Researcher: The target is 2-hydroxychromene-2-carboxylate isomerase from Pseudomonadota.

Target sequence: MPTLEIWLEYASTYSYLTVSRVGALARERGVLLDWQPFWMAPLREQIGMGAPFPHASSKAAYMWRDLERRAHTLGLPYRKPEQYPVNSLQTIRVALVAARQGWCQAFTEEAFRLHWTEGVLIGTEANLHAALGKAGQDPAVVLPLASSPGNKEALKAQTARAIERGIFGSPSFVVGGELFWGDDRLEDALDWAVAQGG

Starting minibinder: MSRLTREEREELRRMADEAYDRFFQFWANNDDDENIDIYFEFMRAYNRLLDNDDDDDDDDDDDADDLAEILRLYREIFRQ

Backbone model:
């Protein structure tokens, strides 16, 4: 079965659309998902993108309205987060453990569902513990692994790998070295994976 | 009229730029997760203040509270 790398930052807004639908779409097409959590903040600094745009900017206002329209078109629930930006670092460290151990999809789907549909925000202990529970994991076991020196270094190595792939945003999809960026390229990336794997 | 003067907005922007640079130092040095949290709290308070700077009603003690919170968090970021 062909494989699609899905590069994901948990503070990303448009990634909600992908996380909500990629599991079913990949299954329908016989594509394996390789979850690749990464943290956008240090990546932005290393590739010279600078600080993110201000929350009160016209660009941010457009994004919130556009995200709501797109969620509606896809039949997805939508609740604008009460607080932005969120600190996704601890969630991403857990997601790296999850990717290595094979429960990243379940963890990720619940973290985003809580954030976008129930207002239990990514970056909070409540979100993290509930998403771990949904993935069948004990926070007392996972959290020490996520905060270990080895896993912290793994996240820094993950930033380097993202840069090697040409990653500059989330969600991003990589298939045999071909890069696709954005939820609106999800089907294109899946179609590419099927064509290459055939 | 904007509740913040042009000069005040420029000063807050400079503080935000400095906090961002400090945040990157925390990350680069494998620093304490709490220092990174303080930066995000600063950014949330900063964004709330800019969001509320559109109108509207007034006399809002929330703006004074947000400004006080921004200043407290800024000092905390640079005490480390």

All structures and binding outcomes here are computed, not measured.

Is Y20N+A28E+F40N a predicted upgrade or downgrade for binding?

Modeller: A large downgrade, with no reliable pose. In the starting binder, Tyr20 on helix 1 rests on target Ala51, while Ala28 only brushes target Lys156. Phe40 on helix 2 lies against target Trp39, Pro85, Val86 and Asn87. Trading two rings for small amides probably removes too much packing surface, though the substitutions can't be separated.

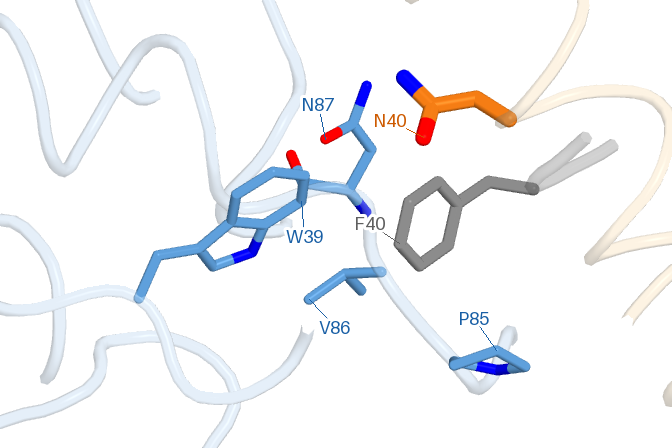
F40N laid onto the earlier pose, with the old side chain gray, the new one orange, and target Trp39, Pro85, Val86 and Asn87 blue. Only one of the repeated predictions is pictured each time, with dashes for its possible hydrogen bonds; some don't hold up in repeat predictions, and the text doesn't count them.

Researcher: Is the target expected to be bound less tightly after F24M+F40M+L50M?

Modeller: Yes, much less tightly, and the placement is again uncertain. Besides Phe40, the binder gives up helix 1's Phe24, against target Glu45, and helix 2's Leu50, against target Ala56. Methionine is hydrophobic too, so shape may matter: a flexible chain lacks a ring's broad face.

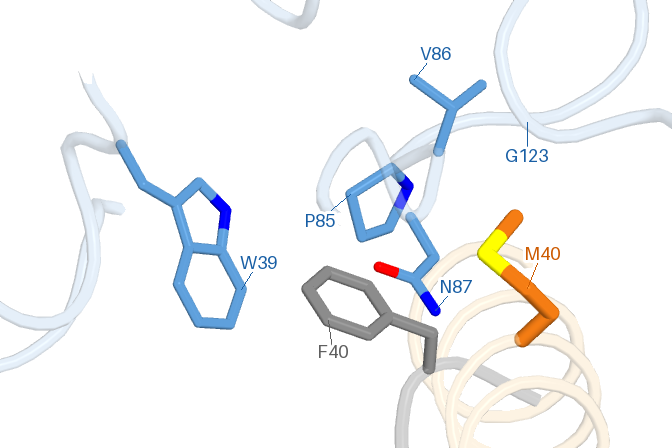
F40M overlaid on the earlier pose, near target Trp39 and Pro85.

Researcher: Is predicted binding worse or better with M43Q?

Modeller: Far worse, with no dependable pose from this one substitution. Binder Met43, on helix 2, leans on target Pro85. Glutamine is similar in length but offers less nonpolar surface, which plausibly suits the proline ring poorly.

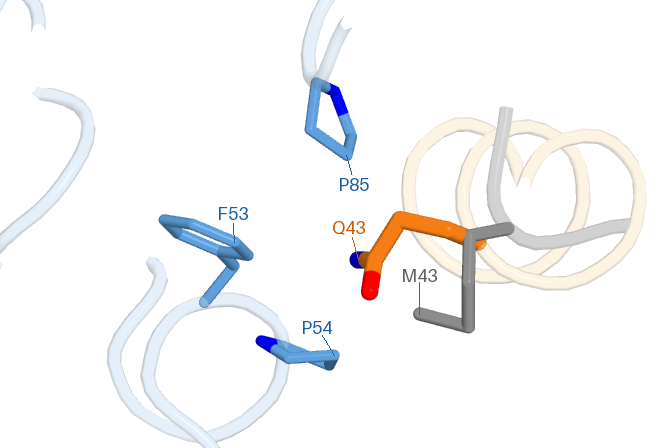
M43Q beside target Phe53, Pro54 and Pro85.

Researcher: Does F24Y+D33I+R44E give stronger modelled binding than the working design, still the starting sequence?

Modeller: No, it weakens sharply. The binder shifts, and its Tyr24 meets target Ala41, Arg44 and Gly50 through Pro52. On helix 2, Ile33 cannot keep aspartate's salt bridge to target Arg93, and Glu44 loses arginine's packing and hydrogen bond at target Pro85. Binder Phe23 also leaves target Trp39. The tyrosine's new contacts apparently don't compensate.

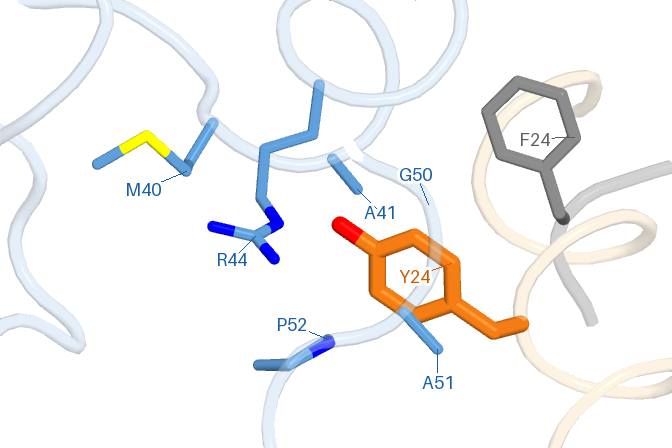
F24Y near target Ala41, Arg44 and Pro52, with the old binder laid onto the new pose.

Researcher: Is W27Y expected to enhance or reduce affinity?

Modeller: It is expected to enhance it, and becomes the working design. On helix 1, binder Tyr27 keeps tryptophan's packing against target Trp39, Pro42 and Lys156, and the backbone hydrogen bond to that lysine. It exchanges target Leu155 for Leu89. The smaller ring may sit more comfortably, although the contacts alone don't show why.

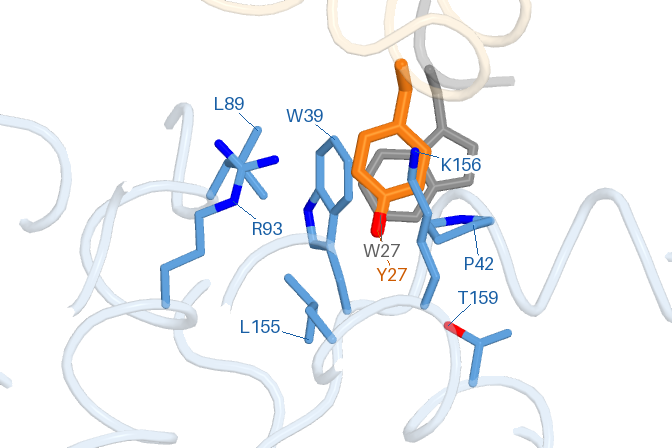
W27Y among target Trp39, Pro42, Leu89, Leu155 and Lys156.

Researcher: What does A16Y+D37H+D51N do to the predicted interaction?

Modeller: It loosens it. On helix 1, binder Tyr16 trades alanine's contact with target Phe53 for Ala51 and Pro52, hydrogen-bonding to the proline's backbone. On helix 2, His37 loses aspartate's hydrogen bond to target Asn87, and position 51 stays peripheral. The lost contacts may be worth more than the new ones.

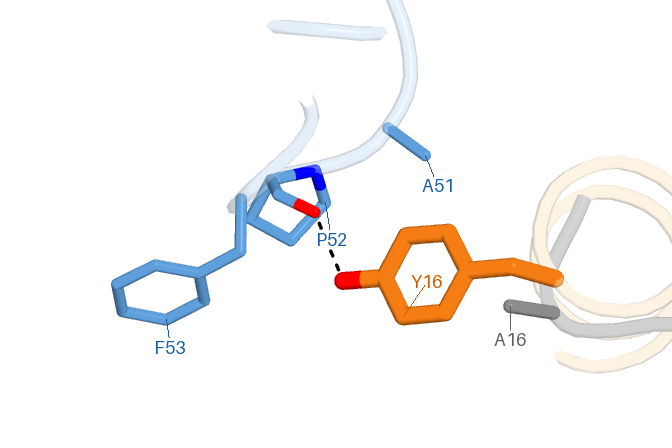
A16Y beside target Ala51, Pro52 and Phe53.

Researcher: Would Y27I+D32E+L50N be an upgrade or a downgrade?

Modeller: A predicted downgrade, with a shifted pose. Binder Ile27 only grazes target Trp39 and Ala41, suggesting that a branched chain can't replace the ring. In the binder's connecting loop, Asp32 forms salt bridges with target Arg93 and Lys152; Glu32 keeps the charge but neither bridge. Binder Asn50 also loses leucine's packing on target His55.

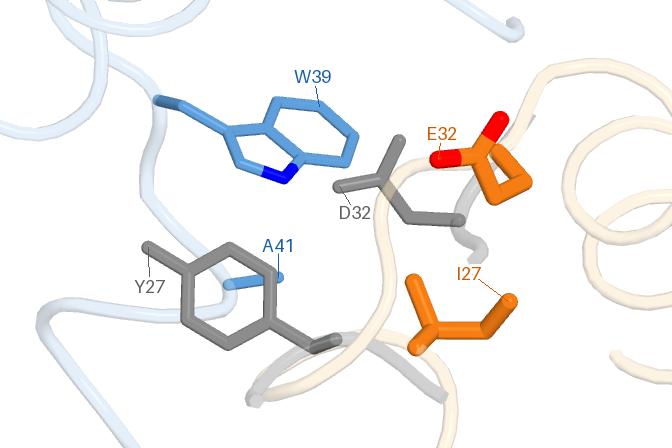
Y27I and D32E with target Trp39 and Ala41, the old binder laid onto the new pose.

Researcher: Is a looser hold on the target predicted after D17E+A28M+M43R?

Modeller: No, a tighter one, and all three carry forward. Binder Arg43 keeps target Pro85 and adds Pro52 and Phe53. Its long hydrocarbon stem may supply packing that glutamine couldn't, though its contribution isn't isolated. On helix 1, Glu17 remains marginal and Met28 keeps a backbone hydrogen bond to target Lys156. Binder Arg13 and Tyr20 gain hydrogen bonds to the target backbone at Phe53 and Glu45, respectively.

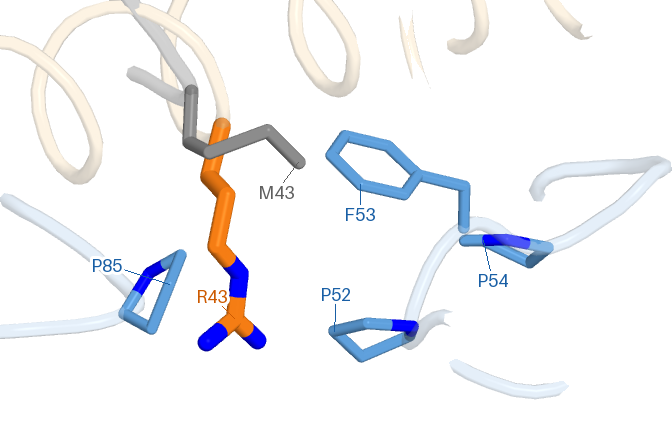
M43R with target Pro52, Phe53, Pro54 and Pro85.

Researcher: Does binding come out worse or better with Y20E+F24D+R43V?

Modeller: Worse, by prediction. Binder Tyr20 packs against and hydrogen-bonds to target Glu45, whereas Glu20 puts a negative charge beside it, which probably repels. Binder Asp24 scarcely reaches target Pro42 and Glu45, where phenylalanine packs. The shorter Val43 keeps target Phe53 and Pro85 but loses Pro52.

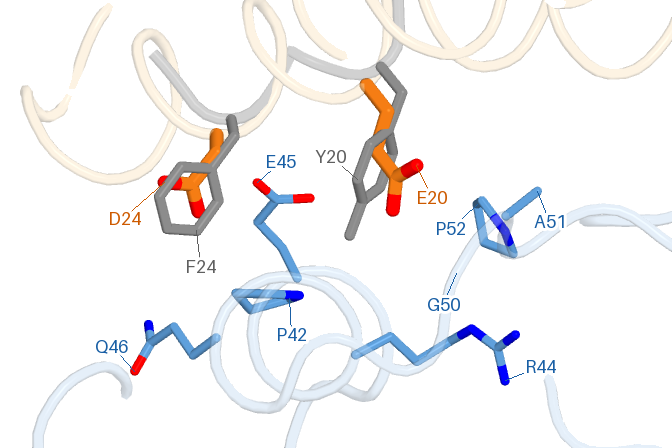
Y20E and F24D near target Pro42, Glu45 and Pro52.

Researcher: Is N30E+D32Q+L50M predicted to bind more strongly than the working design?

Modeller: No, more weakly. None of the new side chains holds a lasting contact. The binder's loop loses Asn30's hydrogen bond to target Lys156 and Asp32's salt bridges, while Met50 gives up leucine's packing along target Pro54 to Ala56. Glu30 might seem a natural partner for lysine, but reach and orientation presumably matter too.

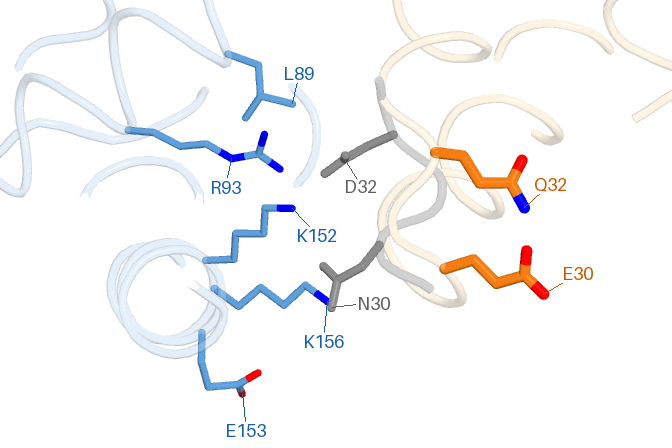
N30E and D32Q near target Arg93, Lys152 and Lys156.

Researcher: Should we expect Y20L+L50V+D54W to raise or lower affinity?

Modeller: The expectation is much lower affinity. Binder Leu20 has no hydroxyl, loses the hydrogen bonds to target Glu45 and just skims Pro52. Binder Val50 hardly reaches target His55. In the loop after helix 2, Trp54 drops aspartate's hydrogen bonds to target Ser57 and finds no stable partner. Hydrophobicity seems little use without fit.

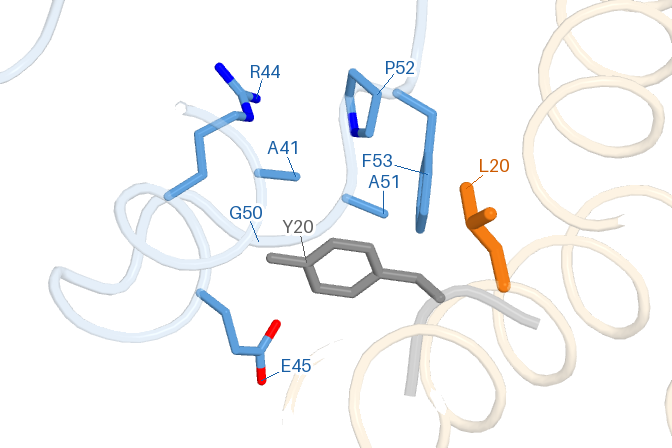
Y20L near target Glu45, Ala51 and Pro52.

Researcher: How does F24Y+Y27F+D37A affect the modelled interaction?

Modeller: It loosens it greatly, leaving no trustworthy pose. The binder gains a hydroxyl at 24, by target Pro42 and Glu45, and loses one at 27, by target Trp39. Its Ala37 cannot replace aspartate's hydrogen bond to target Asn87. The aromatic swaps look conservative, but any of the three could be responsible.

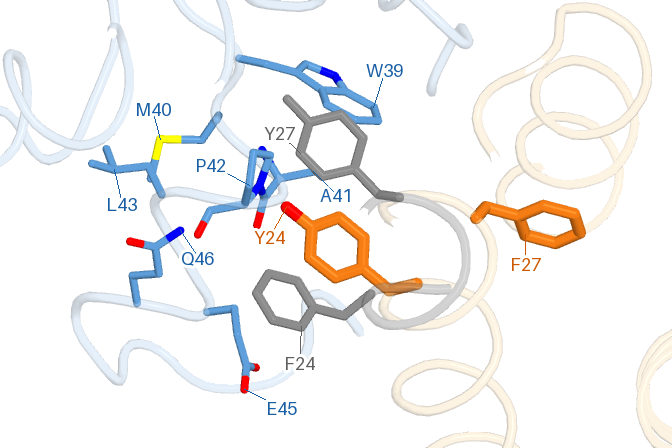
F24Y and Y27F overlaid on the earlier pose, near target Trp39, Pro42 and Glu45.

Researcher: Upgrade or downgrade for A16V+F23W+D32N?

Modeller: A computed downgrade. On helix 1, binder Val16 keeps target Phe53, and Trp23 adds target Pro42 to phenylalanine's contacts with Trp39 and Ala41. But neutral Asn32 loses the loop's salt bridges, and binder Arg13 and Met28 lose hydrogen bonds to the target. Those polar losses may outweigh the extra packing.

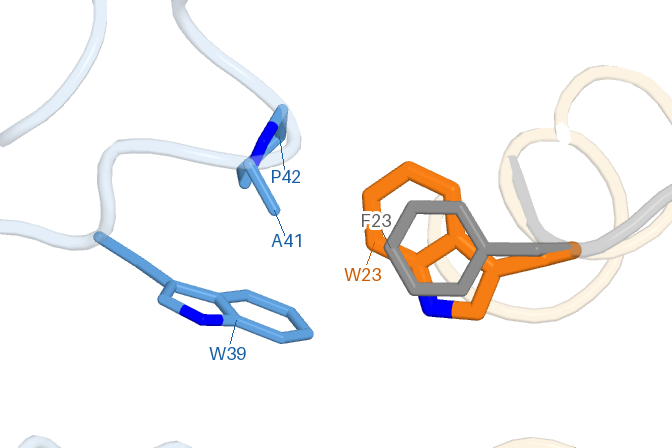
F23W against target Trp39, Ala41 and Pro42.

Researcher: Will the target be held less tightly after R13K+F24Y?

Modeller: Yes, far less tightly in the prediction. On helix 1, Lys13 retains arginine's charge but not its hydrogen bonds to the target backbone at Phe53 and Pro54. Binder Tyr24 leaves target Pro42 and Glu45 for Gly50 through Pro52, hydrogen-bonding to Ala41's backbone. A similar move appears in step 4, so the hydroxyl may draw the ring from its usual site.

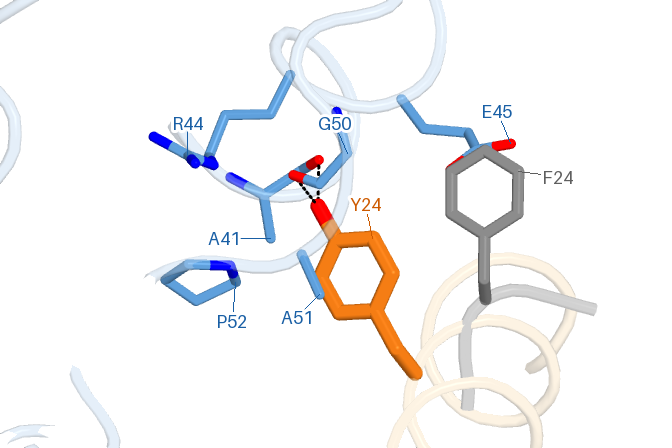
F24Y near target Ala41, Glu45 and Pro52, with the old binder laid onto the new pose.

Researcher: Is modelled binding worse or better with A16Y+F23Y?

Modeller: Much worse. Binder Tyr23 keeps the contacts with target Trp39 and Ala41. Binder Tyr16 again leaves target Phe53 and hydrogen-bonds to Pro52's backbone, while binder Arg13 loses its bond to Phe53 and Tyr20 its packing on target Glu45. A large ring at 16 may disturb its neighbours.

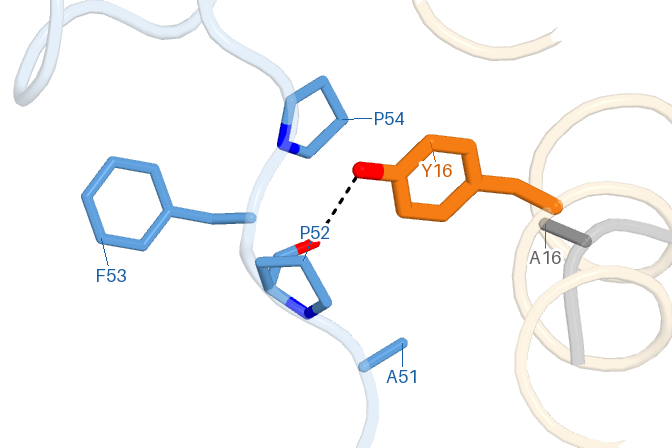
A16Y with target Ala51, Pro52, Phe53 and Pro54.

Researcher: Does Y20E alone give stronger predicted binding than the working design?

Modeller: No, far weaker. The pose moves, binder Glu20 retains only a glancing contact with target Ala51, and binder Arg13 and Ala16 lose their hold on target Phe53. This isolates Tyr20's importance, probably for both packing and hydrogen bonding. The contacts don't explain why step 9, which includes this substitution, suffers less.

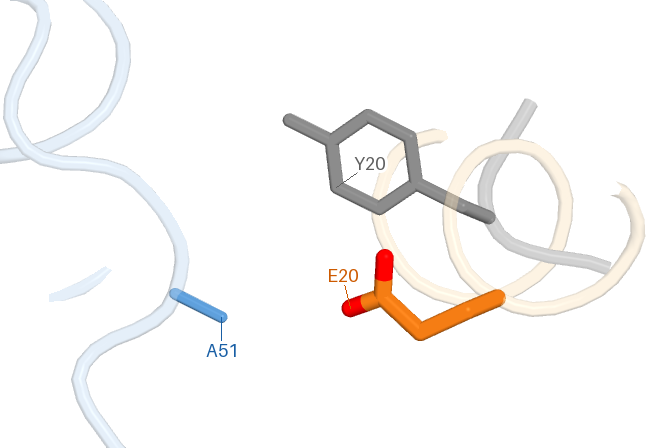
Y20E near target Ala51, with the old binder laid onto the new pose.

Researcher: Is F23Y+F40K expected to be affinity-enhancing or affinity-reducing?

Modeller: Strongly reducing is the prediction, and no pose is convincing. Both binder phenylalanines pack on target Trp39. Lys40 would bring a charge into the largely nonpolar patch around target Trp39, Pro85 and Val86. That is a plausible cause, though Tyr23 also appears in the poorly faring step 15.

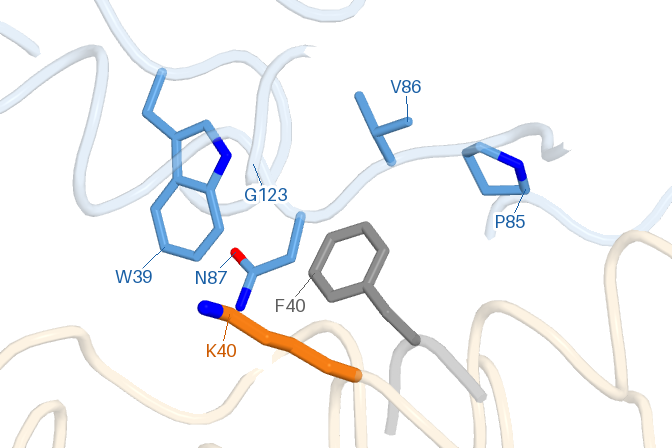
F40K overlaid on the earlier pose, near target Trp39, Pro85 and Val86.

Researcher: What does Y46L+N47Q do to the computed interaction?

Modeller: It tightens it, and both substitutions are kept. On helix 2, Leu46 retains tyrosine's contact with target Phe53 and adds Pro54. Gln47, one carbon longer than asparagine, packs on target Pro54 and Tyr84, previously only brushed. Binder Leu12 also gains target Phe53, though binder Arg13 loses its hydrogen bond there. Closer packing along these target loops probably explains the pair's gain.

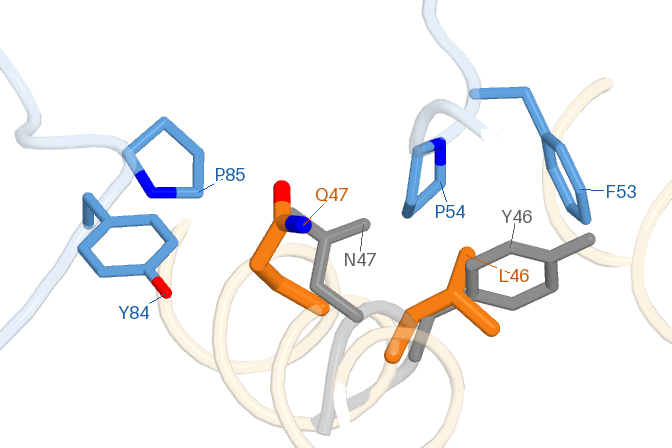
Y46L and N47Q with target Phe53, Pro54, Tyr84 and Pro85.

Researcher: Which design is best overall?

Modeller: The one carrying D17E+W27Y+A28M+M43R+Y46L+N47Q, predicted to bind far better than the start, with a confidently modelled interface.

Its sequence is: MSRLTREEREELRRMAEEAYDRFFQFYMNNDDDENIDIYFEFRRALQRLLDNDDDDDDDDDDDADDLAEILRLYREIFRQ

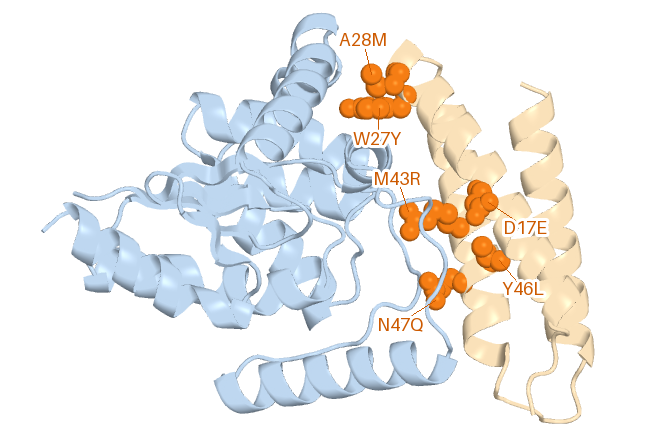
The final complex, with the target pale blue, the binder pale orange and side chains changed from the start as orange spheres.

Researcher: What does this target want from a binder?

Modeller: The predictions favor an aromatic core: binder Phe23, Tyr27 and Phe40 around target Trp39, with Phe24 and Tyr20 flanking target Glu45. Along the target's Pro52 to Pro54 and Tyr84 to Pro85 stretches, they favor a small residue at binder position 16, long-stemmed Arg43, leucines at 46 and 50, and Gln47.

At the edges, they favor precisely placed polar groups: binder Asn30 for target Lys156, Asp33 for target Arg93, Asp37 for target Asn87, Arg44 for target Pro85's backbone and Asp54 for target Ser57.

They disfavor glutamate at binder position 20 and glutamine at 43, each tested alone. With less certainty, because these come in combinations, they also disfavor tyrosine at 16, 23 or 24, and replacing binder Asp32 or Phe40.